# Side-chain replacements in an antibody Fv against a Brevundimonas XRE-family regulator

The target is a Brevundimonas transcriptional regulator with an XRE-family HTH domain.

Target sequence: MSDEPTASDLLKAAIGERLMIWRLALRMSRESVARKADVSVDYVYRLEQGWEDPTVTTLHALALALETNLHELLEVSGEELGLAADNAAKMRPV

Starting Fv, with the heavy chain (HC) and light chain (LC) each numbered sequentially: VH: EVKLLESGPGLVQPSQTLSLTCTVSGFSLTSYDVSWVRQPPGKGLEWIAAIWYDGDKYYNSALKSRLSINRDTSKSQVFLKMNSLQTEDTAIYFCTRHGYFPSLDYWGPGTMVTVSS VL: DIQMTQSPPSLSASLGDKVTITCQASQDIFEFLAWYQQKPGKAPRQLIRYADYSSLGTPSRFSGSGSGRDFSFSISNVASEDIASYYCLQTWSLLTFGAGTKLEIK

The two are predicted to dock like this:
């Protein structure tokens, strides 16, 4: 049987990656995001992996925890956010 | 569809200069960084050089004096030159694209370079 | 320069085993570590990035963990197709591979 990802699987993966990239760009631990969004650390982990289908209100709480809003979180493509984070990485102390 | 393809001379003699080309498609060199990684036969992977999307260049410190990385963004090509080749430079040479927080997400198939008299 | 110490250099496992490979960084690299699988004669394949984030298409039996300096990669329920060399890569400051781990099935 094929194990090809569904459209729903791909959307959850895209959302999860976007959340992870935003969190890592802000240098936030999963523990910090979870505390601010009032969710478990394991839930943040599973969301980032694309294993959860979050509600709109959960995404909103996560956006606030990441110091942004739902509109900005969903508007910026993962590619654009990742390129911005790559630029920030070049200035990291060694 | 993201692709990278290495091309090079195959066999070269010691003391000569290696010239490798990586031709990319499916992404712009002005948007993504590219690295060169080599692997001597039966041994591990070694990162050797990178060129960032903005043209900044970085080199493995042990090899830096012999390396030069450049690109032609209009031709979607990245170039690596390595001077003063020795037999220890015999390896498969890969070019690879950086993903976010530079993670190497797409790889070419590699090109074998043998340095032998 | 960041040094990566990968252990063990080789290991032998039976089908269905769980195996664990470790990497230690010479300094704090936060979560910026990836794991690669390389089968003989092939280019490396990214399995895990950002310490524990599975790349698309990575079987669920592969997992990563860690942050800071100490990182682990595990394969649960080892299968014959898992015969490969495995490498960690730090991407915090430039790029440094671990020395690699060769997995054999006995």
């Amino acid at each position: 049987m094929s194990d090809e990802p569904t459209a729903s699987d791909l959307l959850k993966a895209a959302i999860g990656e976007r959340l992870m990239i935003w969190r890592l760009a802000l240098r936030m631990s999963r523990e910090s995001v979870a505390r601010k969004a009032d969710v478990s650390v394991d839930y943040v982990y599973r969301l980032e992996q694309g294993w959860e289908d979050p509600t709109v209100t959960t995404l909103h709480a996560l956006a606030l925890a990441l110091e942004t809003n739902l509109h900005e979180l969903l508007e910026v493509s993962g590619e654009e956010l990742g390129l911005a984070a790559d630029n920030a990485a070049k200035m990291r102390p060694v | 569809e993201v692709k990278l393809l290495e091309s090079g001379p195959g066999l070269v003699q010691p003391s000569q200069t290696l010239s490798l080309t990586c031709t990319v498609s499916g992404f712009s060199l002005t948007s993504y960084d590219v690295s060169w990684v080599r692997q001597p036969p039966g041994k591990g992977l070694e990162w050797i050089a990178a060129i960032w999307y903005d043209g900044d260049k970085y080199y493995n410190s042990a090899l830096k004096s012999r390396l030069s990385i450049n690109r032609d963004t209009s031709k979607s090509q990245v170039f690596l030159k390595m001077n003063s080749l020795q037999t220890e430079d015999t390896a498969i040479y890969f070019c690879t694209r950086h993903g976010y927080f530079p993670s190497l997400d797409y790889w070419g198939p590699g090109t074998m370079v043998t340095v032998s008299s | 320069d960041i040094q990566m110490t990968q252990s063990p250099p080789s290991l032998s496992a039976s089908l269905g085993d769980k195996v664990t490979i470790t990497c230690q960084a010479s300094q704090d690299i936060f979560e910026f570590l990836a794991w690669y699988q390389q089968k003989p004669g092939k280019a490396p394949r990214q399995l895990i990035r950002y310490a524990d984030y599975s790349s698309l298409g990575t079987p669920s039996r592969f997992s990563g963990s860690g942050s800071g300096r100490d990182f682990s990669f595990s394969i649960s329920n080892v299968a014959s197709e898992d015969i490969a060399s495995y490498y960690c890569l730090q991407t915090w400051s430039l790029l440094t591979f671990g020395a690699g781990t060769k997995l054999e099935i006995k």

All structures and outcomes here are computed predictions, and none has been tested experimentally.

## Round 1: HC Y100->D

HC Y100->D seems to diminish predicted affinity. In the starting design, this CDR-H3 tyrosine lies against target I21, G78, E79 and G82 and hydrogen bonds to the backbone of G78 and E79. With aspartate, the model cannot place the Fv reliably. Losing the ring and bringing a negative charge near E79 could both contribute. The starting design remains the parent, the best so far.

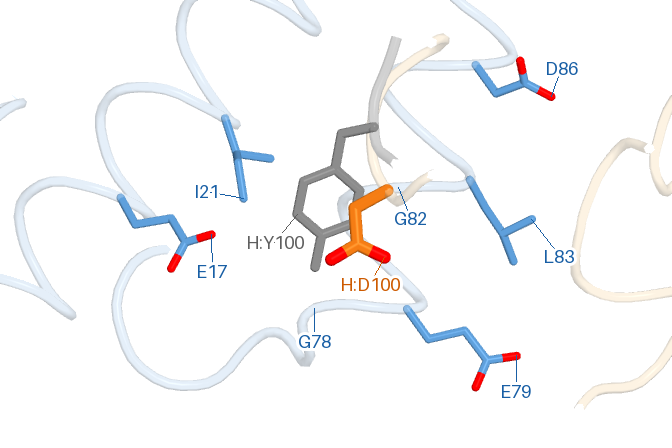
HC Y100->D near target I21, G78, E79 and G82, with the old side chain gray, the new one orange and target residues blue. In every panel, a dashed line is a polar contact in that particular model; the discussion ignores those that don't recur across predictions.

## Round 2: HC G99->R

With HC G99->R, the modelled complex seems more tightly bound. The CDR-H3 glycine only grazes target D86, whereas arginine rests against G82 and D86. HC Y100 also gains a backbone hydrogen bond to D86, while losing its bond to G78. A long, positive side chain plausibly suits this acidic stretch of helix, although no salt bridge appears. R99 joins the parent.

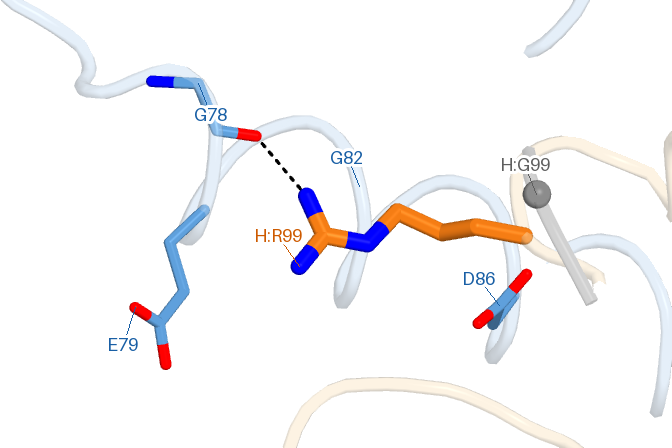
HC G99->R beside target G78, E79, G82 and D86.

## Round 3: LC Y53->N

The predicted binding verdict for LC Y53->N is an improvement. The CDR-L2 tyrosine sits against target M20, E48 and Q49. Asparagine keeps the M20 contact and hydrogen bonds to the E48 backbone, while HC Y100 and LC R49 gain packing against target E17. A smaller side chain may let the neighbouring residues settle closer. N53 is carried forward.

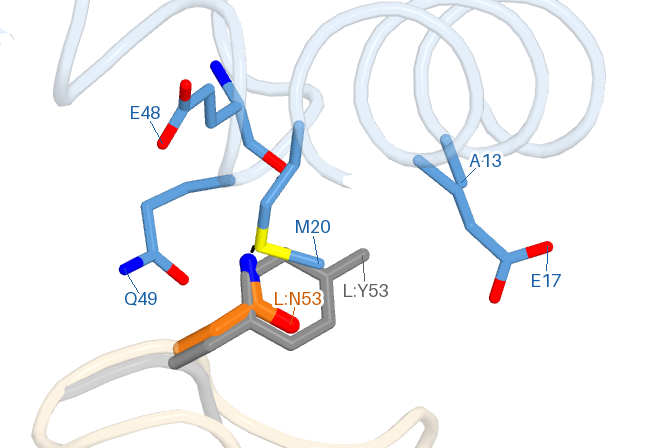
LC Y53->N among target E17, M20, E48 and Q49.

## Round 4: HC Y100->D

On the current parent, HC Y100->D seems to leave predicted affinity intact. The tyrosine now covers target E17, I21, L81, G82 and A85. Aspartate gives that up and sits close to the like charge of E17, but HC W52 gains a hydrogen bond to target D86 and HC R99 reaches L83. The contrast with round 1 suggests that the intervening replacements make the interface less dependent on this ring. The parent keeps Y100.

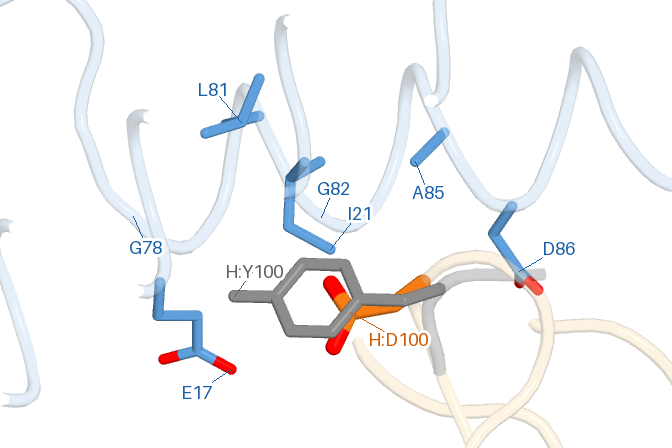
HC Y100->D near target E17, I21, L81, G82 and A85.

## Round 5: HC D54->N

With HC D54->N, the complex is predicted to be more loosely bound. The CDR-H2 aspartate forms a salt bridge with target K90. Asparagine hardly reaches that lysine, and HC W52 loses its packing there too. Since the two side chains are nearly the same shape, the missing charge is the likely cause. D54 stays.

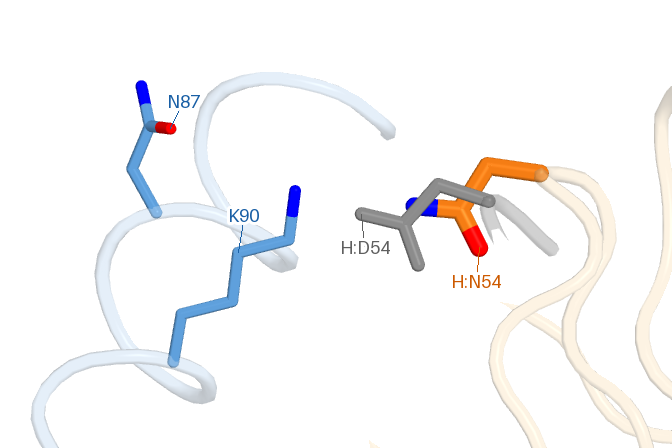
HC D54->N beside target N87 and K90.

## Round 6: HC D54->G + LC D52->E

For HC D54->G + LC D52->E, the verdict is much worse predicted binding. In the parent, HC D54 pairs with target K90, while LC D52 in CDR-L2 pairs with R30, leans on Y45 and makes a backbone hydrogen bond to Q49. The variant has no dependable pose. One replacement removes a charge and the other extends a charge's reach, but their effects cannot be separated. Neither is kept.

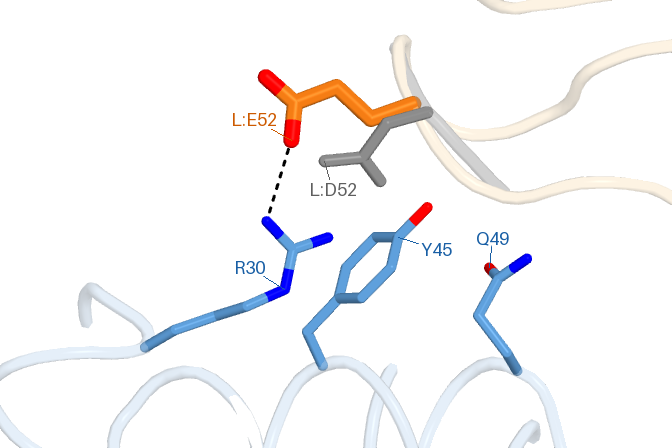
LC D52->E near target R30, Y45 and Q49.

## Round 7: LC S54->F

LC S54->F seems to enhance predicted affinity. The CDR-L2 serine makes a backbone hydrogen bond to target Q49. Phenylalanine preserves it and adds packing against W51 in a target loop, and LC N53 gains a hydrogen bond to Q49. The benefit probably comes from covering an aromatic surface that serine leaves unused. F54 enters the parent.

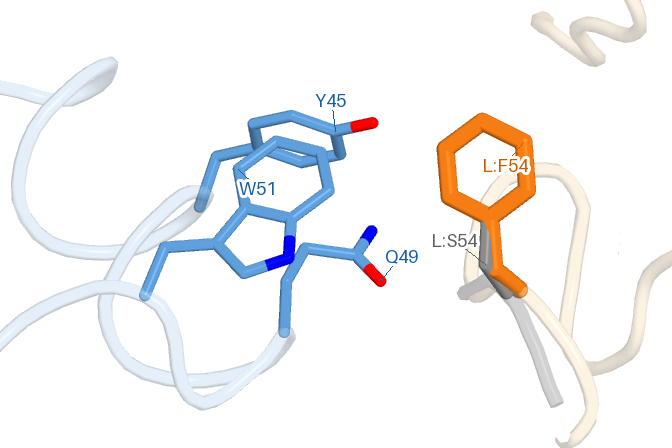
LC S54->F beside target Y45, Q49 and W51.

## Round 8: HC Y100->M

With HC Y100->M, the modelled complex seems just as tightly bound. The tyrosine in this parent hydrogen bonds to target E17 and contacts E17, I21, G82 and A85. Methionine covers the same residues, losing the E17 bond and gaining a backbone hydrogen bond to D86. A flexible nonpolar chain can apparently stand in for the ring. The parent is unchanged.

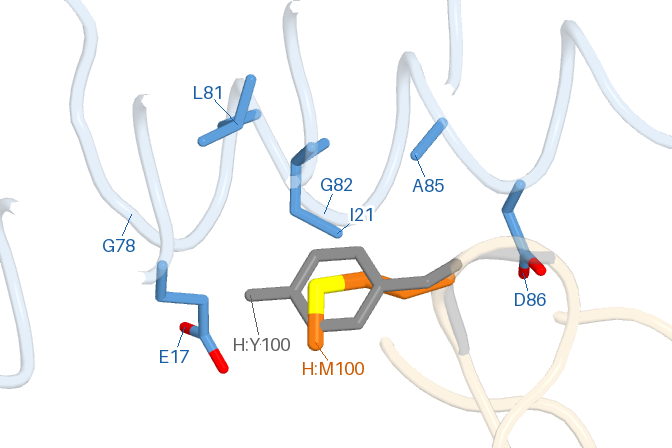
HC Y100->M among target E17, I21, G82, A85 and D86.

## Round 9: HC Y53->G + LC S93->P

Predicted binding holds steady with HC Y53->G + LC S93->P. In CDR-H2, glycine gives up the tyrosine's packing on target L83 and D86, though HC W52 picks up contact with D86. In CDR-L3, proline trades the serine's hydrogen bond to the target P93 backbone for packing against R92. Both replacements may be harmless, or one may offset the other. Neither is carried forward.

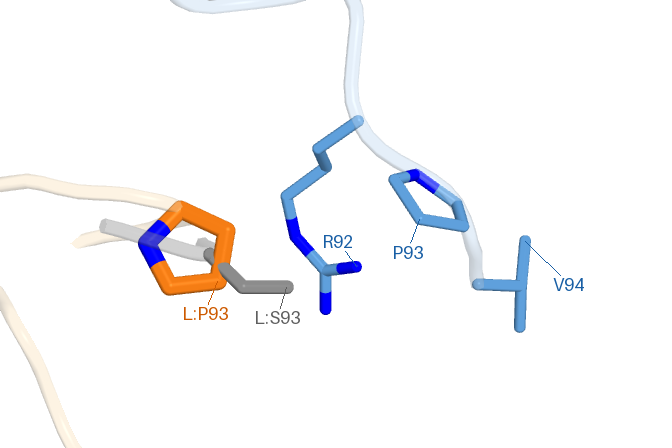
LC S93->P near target R92, P93 and V94.

## Round 10: LC D52->W

LC D52->W seems to diminish predicted affinity sharply. The aspartate bridges to target R30 and fits against Y45 and Q49, and with tryptophan the model finds no convincing placement. A bulky neutral ring cannot make the salt bridge and may crowd the site. Together with round 6, this suggests a position that wants a short acid. D52 remains.

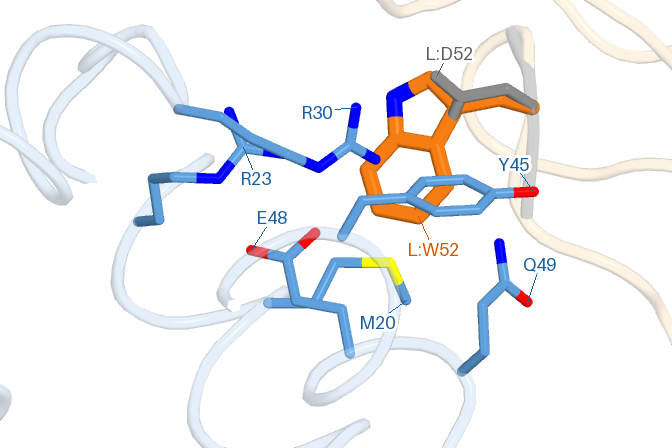
LC D52->W laid onto the parent's pose, near target R30, Y45 and Q49.

## Round 11: HC Y100->F

With HC Y100->F, the complex is predicted to be about as tightly bound as the parent. Removing the hydroxyl ends the hydrogen bond to target E17, but the ring still covers E17, I21, G82 and A85 and now touches L81. As with methionine, that bond looks dispensable. Y100 is retained.

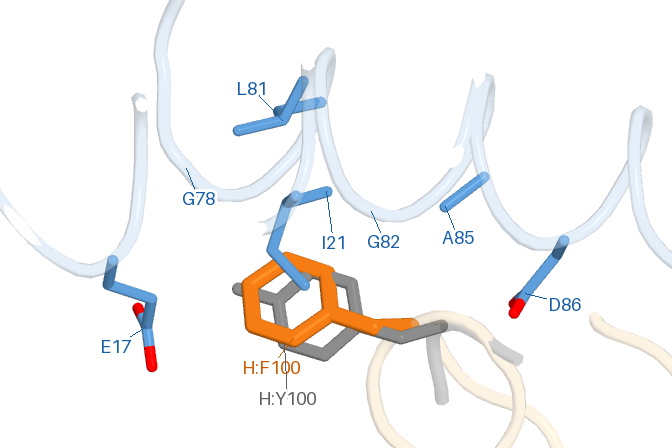
HC Y100->F among target E17, I21, L81, G82 and A85.

## Round 12: LC T91->F

The verdict on LC T91->F is no real change in predicted binding. This CDR-L3 position hydrogen bonds to target R92 through its backbone, which either residue can do. The new ring finds no target contact, and gains and losses elsewhere appear to balance. The parent keeps T91.

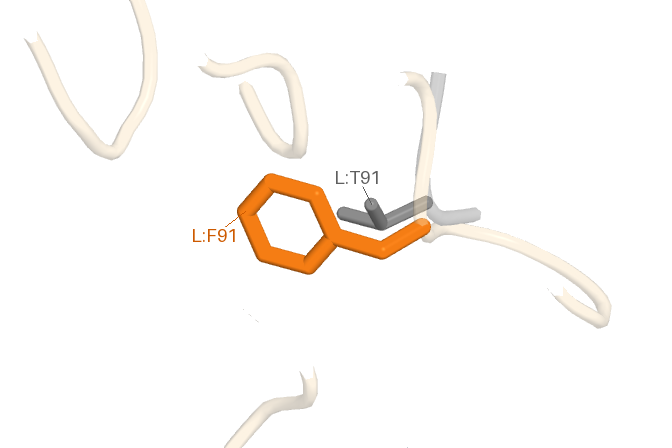
LC T91->F, with no target residue close enough to be drawn.

## Round 13: HC T30->S + LC E31->N

HC T30->S + LC E31->N seems to cut predicted affinity by a large margin. In CDR-H1, the threonine only brushes target L83, and serine has no lasting contact. In CDR-L1, the glutamate forms a salt bridge with target R23 and lies against L24, whereas the shorter, neutral asparagine just skims L24. The lost salt bridge is the likelier cause, though neither replacement is tested alone. Both are dropped.

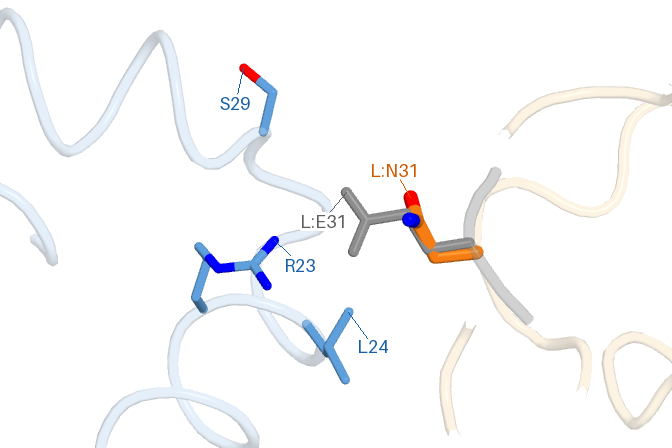
LC E31->N beside target R23, L24 and S29.

## Round 14: HC D56->S

With HC D56->S, the modelled complex seems more loosely bound. Like HC D54, this CDR-H2 aspartate forms a salt bridge with target K90. Serine is uncharged and scarcely contacts it. Neutralizing either aspartate is unfavorable, so they probably hold the lysine together, with neither acting as a spare. D56 stays.

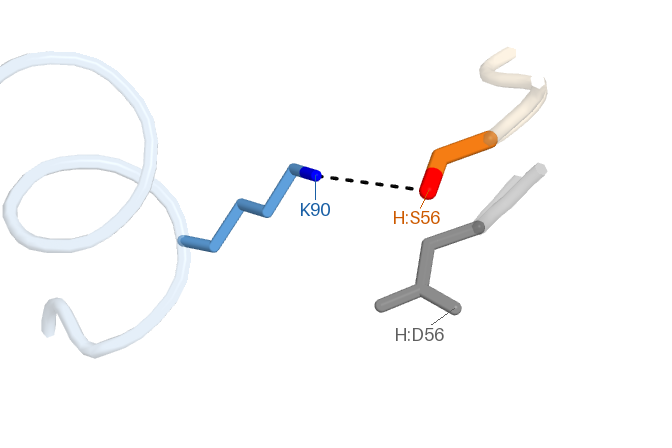
HC D56->S beside target K90.

## Round 15: LC F32->Y

Predicted binding worsens with LC F32->Y. Either ring at this CDR-L1 position rests against target L24 and R92, so its own contacts do not explain the result. Nearby, LC F30 loses its packing on target L24 and R27, which hints that the added hydroxyl disturbs how the loop sits. The parent keeps F32.

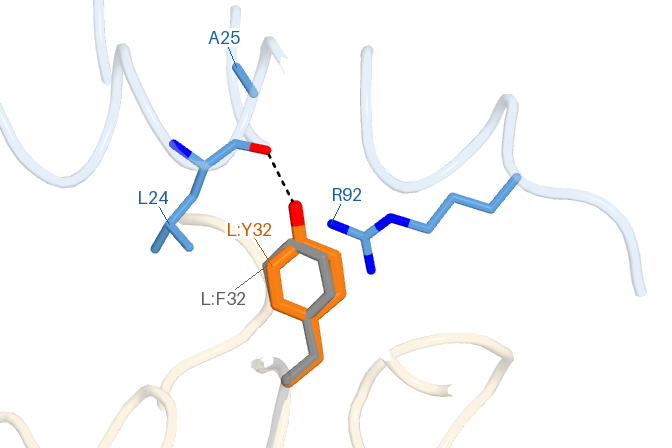
LC F32->Y near target L24, A25 and R92.

## Round 16: HC D54->N + LC N53->G

HC D54->N + LC N53->G seems to diminish predicted affinity greatly. The pair removes the charge that HC D54 offers target K90, along with the LC side chain that touches M20 and hydrogen bonds to Q49 and the E48 backbone. No reliable pose emerges. HC D54->N alone costs less in round 5, so the glycine may add to the damage, although the parent differs. Neither is adopted.

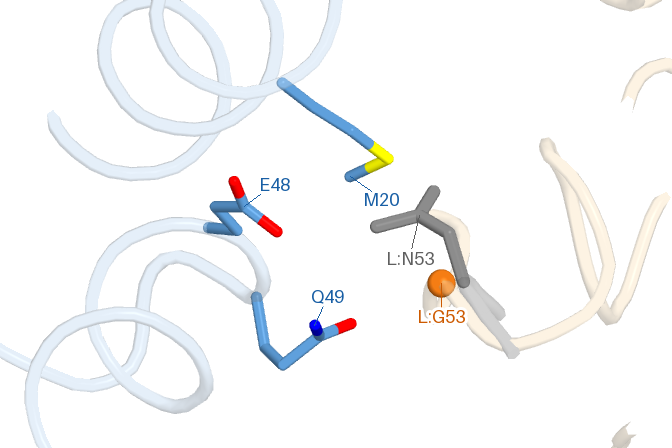
LC N53->G near target M20, E48 and Q49.

## Round 17: LC N53->L + LC W92->D

With LC N53->L + LC W92->D, the complex is predicted to be more tightly bound. Leucine exchanges the asparagine's hydrogen bonds for packing across target M20, Y45 and E48. In CDR-L3, the tryptophan lies against target R27 and R92, while aspartate forms salt bridges with them and keeps the backbone hydrogen bond to R92. Nonpolar fit and charge pairing are both plausible gains, and the credit cannot be divided. Both join the parent.

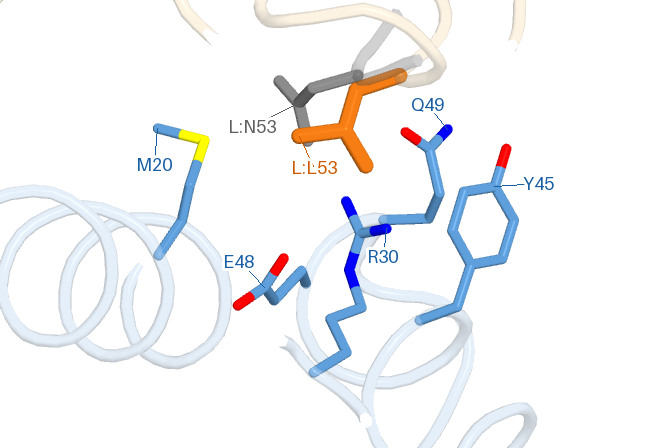
LC N53->L among target M20, Y45, E48 and Q49.

## Round 18: LC F30->Y + LC F32->Y

The predicted binding verdict for LC F30->Y + LC F32->Y is far worse. In CDR-L1, F30 spans target L24, R27, M28 and S29, but tyrosine there keeps only R27. Y32 hydrogen bonds to the target L24 backbone and packs against R27 in place of R92. The pose shifts, and LC R49 loses its salt bridge with target E17. As in round 15, extra hydroxyls seem to fit this loop poorly, though the share due to Y30 is unknown. Neither is kept.

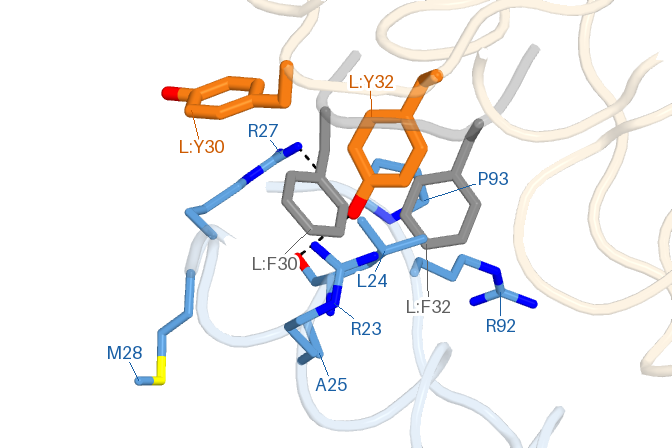
LC F30->Y + LC F32->Y near target L24, R27, M28 and R92.

## What this target wants from a binder

The best design is the parent from round 17, carrying HC G99->R + LC Y53->L + LC S54->F + LC W92->D. It has a confidently modelled interface and is predicted to bind far better than the starting Fv.

Final sequence: VH: EVKLLESGPGLVQPSQTLSLTCTVSGFSLTSYDVSWVRQPPGKGLEWIAAIWYDGDKYYNSALKSRLSINRDTSKSQVFLKMNSLQTEDTAIYFCTRHRYFPSLDYWGPGTMVTVSS VL: DIQMTQSPPSLSASLGDKVTITCQASQDIFEFLAWYQQKPGKAPRQLIRYADLFSLGTPSRFSGSGSGRDFSFSISNVASEDIASYYCLQTDSLLTFGAGTKLEIK

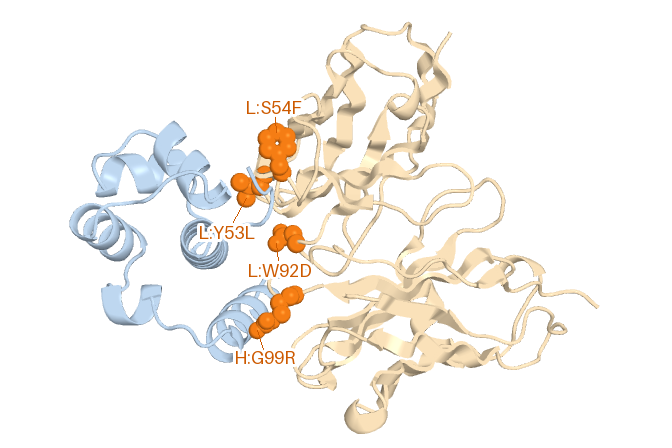
The final complex, with the target pale blue, the binder pale orange and side chains that differ from the start as orange spheres.

The predictions favor acids facing the target's basic residues: HC D54 and D56 at K90, LC D52 at R30, LC E31 at R23, and LC D92 at R27 and R92. The evidence is most direct for the first three, since the other two change only in paired replacements. Positive side chains suit the acidic sites, with HC R99 along the helix from G78 to D86 and the untested framework residue LC R49 at E17.

Between these charges, the models favor nonpolar packing: LC F30 and F32 around target L24, LC L53 against M20 and Y45, and LC F54 against W51. HC F101 and LC Y50 also cover the helix from M20 to A25, though neither is varied. HC 100 is permissive once the early gains are in place, accepting methionine, phenylalanine or even aspartate without improvement.

The predictions argue against neutralizing the salt-bridging acids, putting a bulky residue at LC 52, or adding hydroxyls to the CDR-L1 phenylalanines.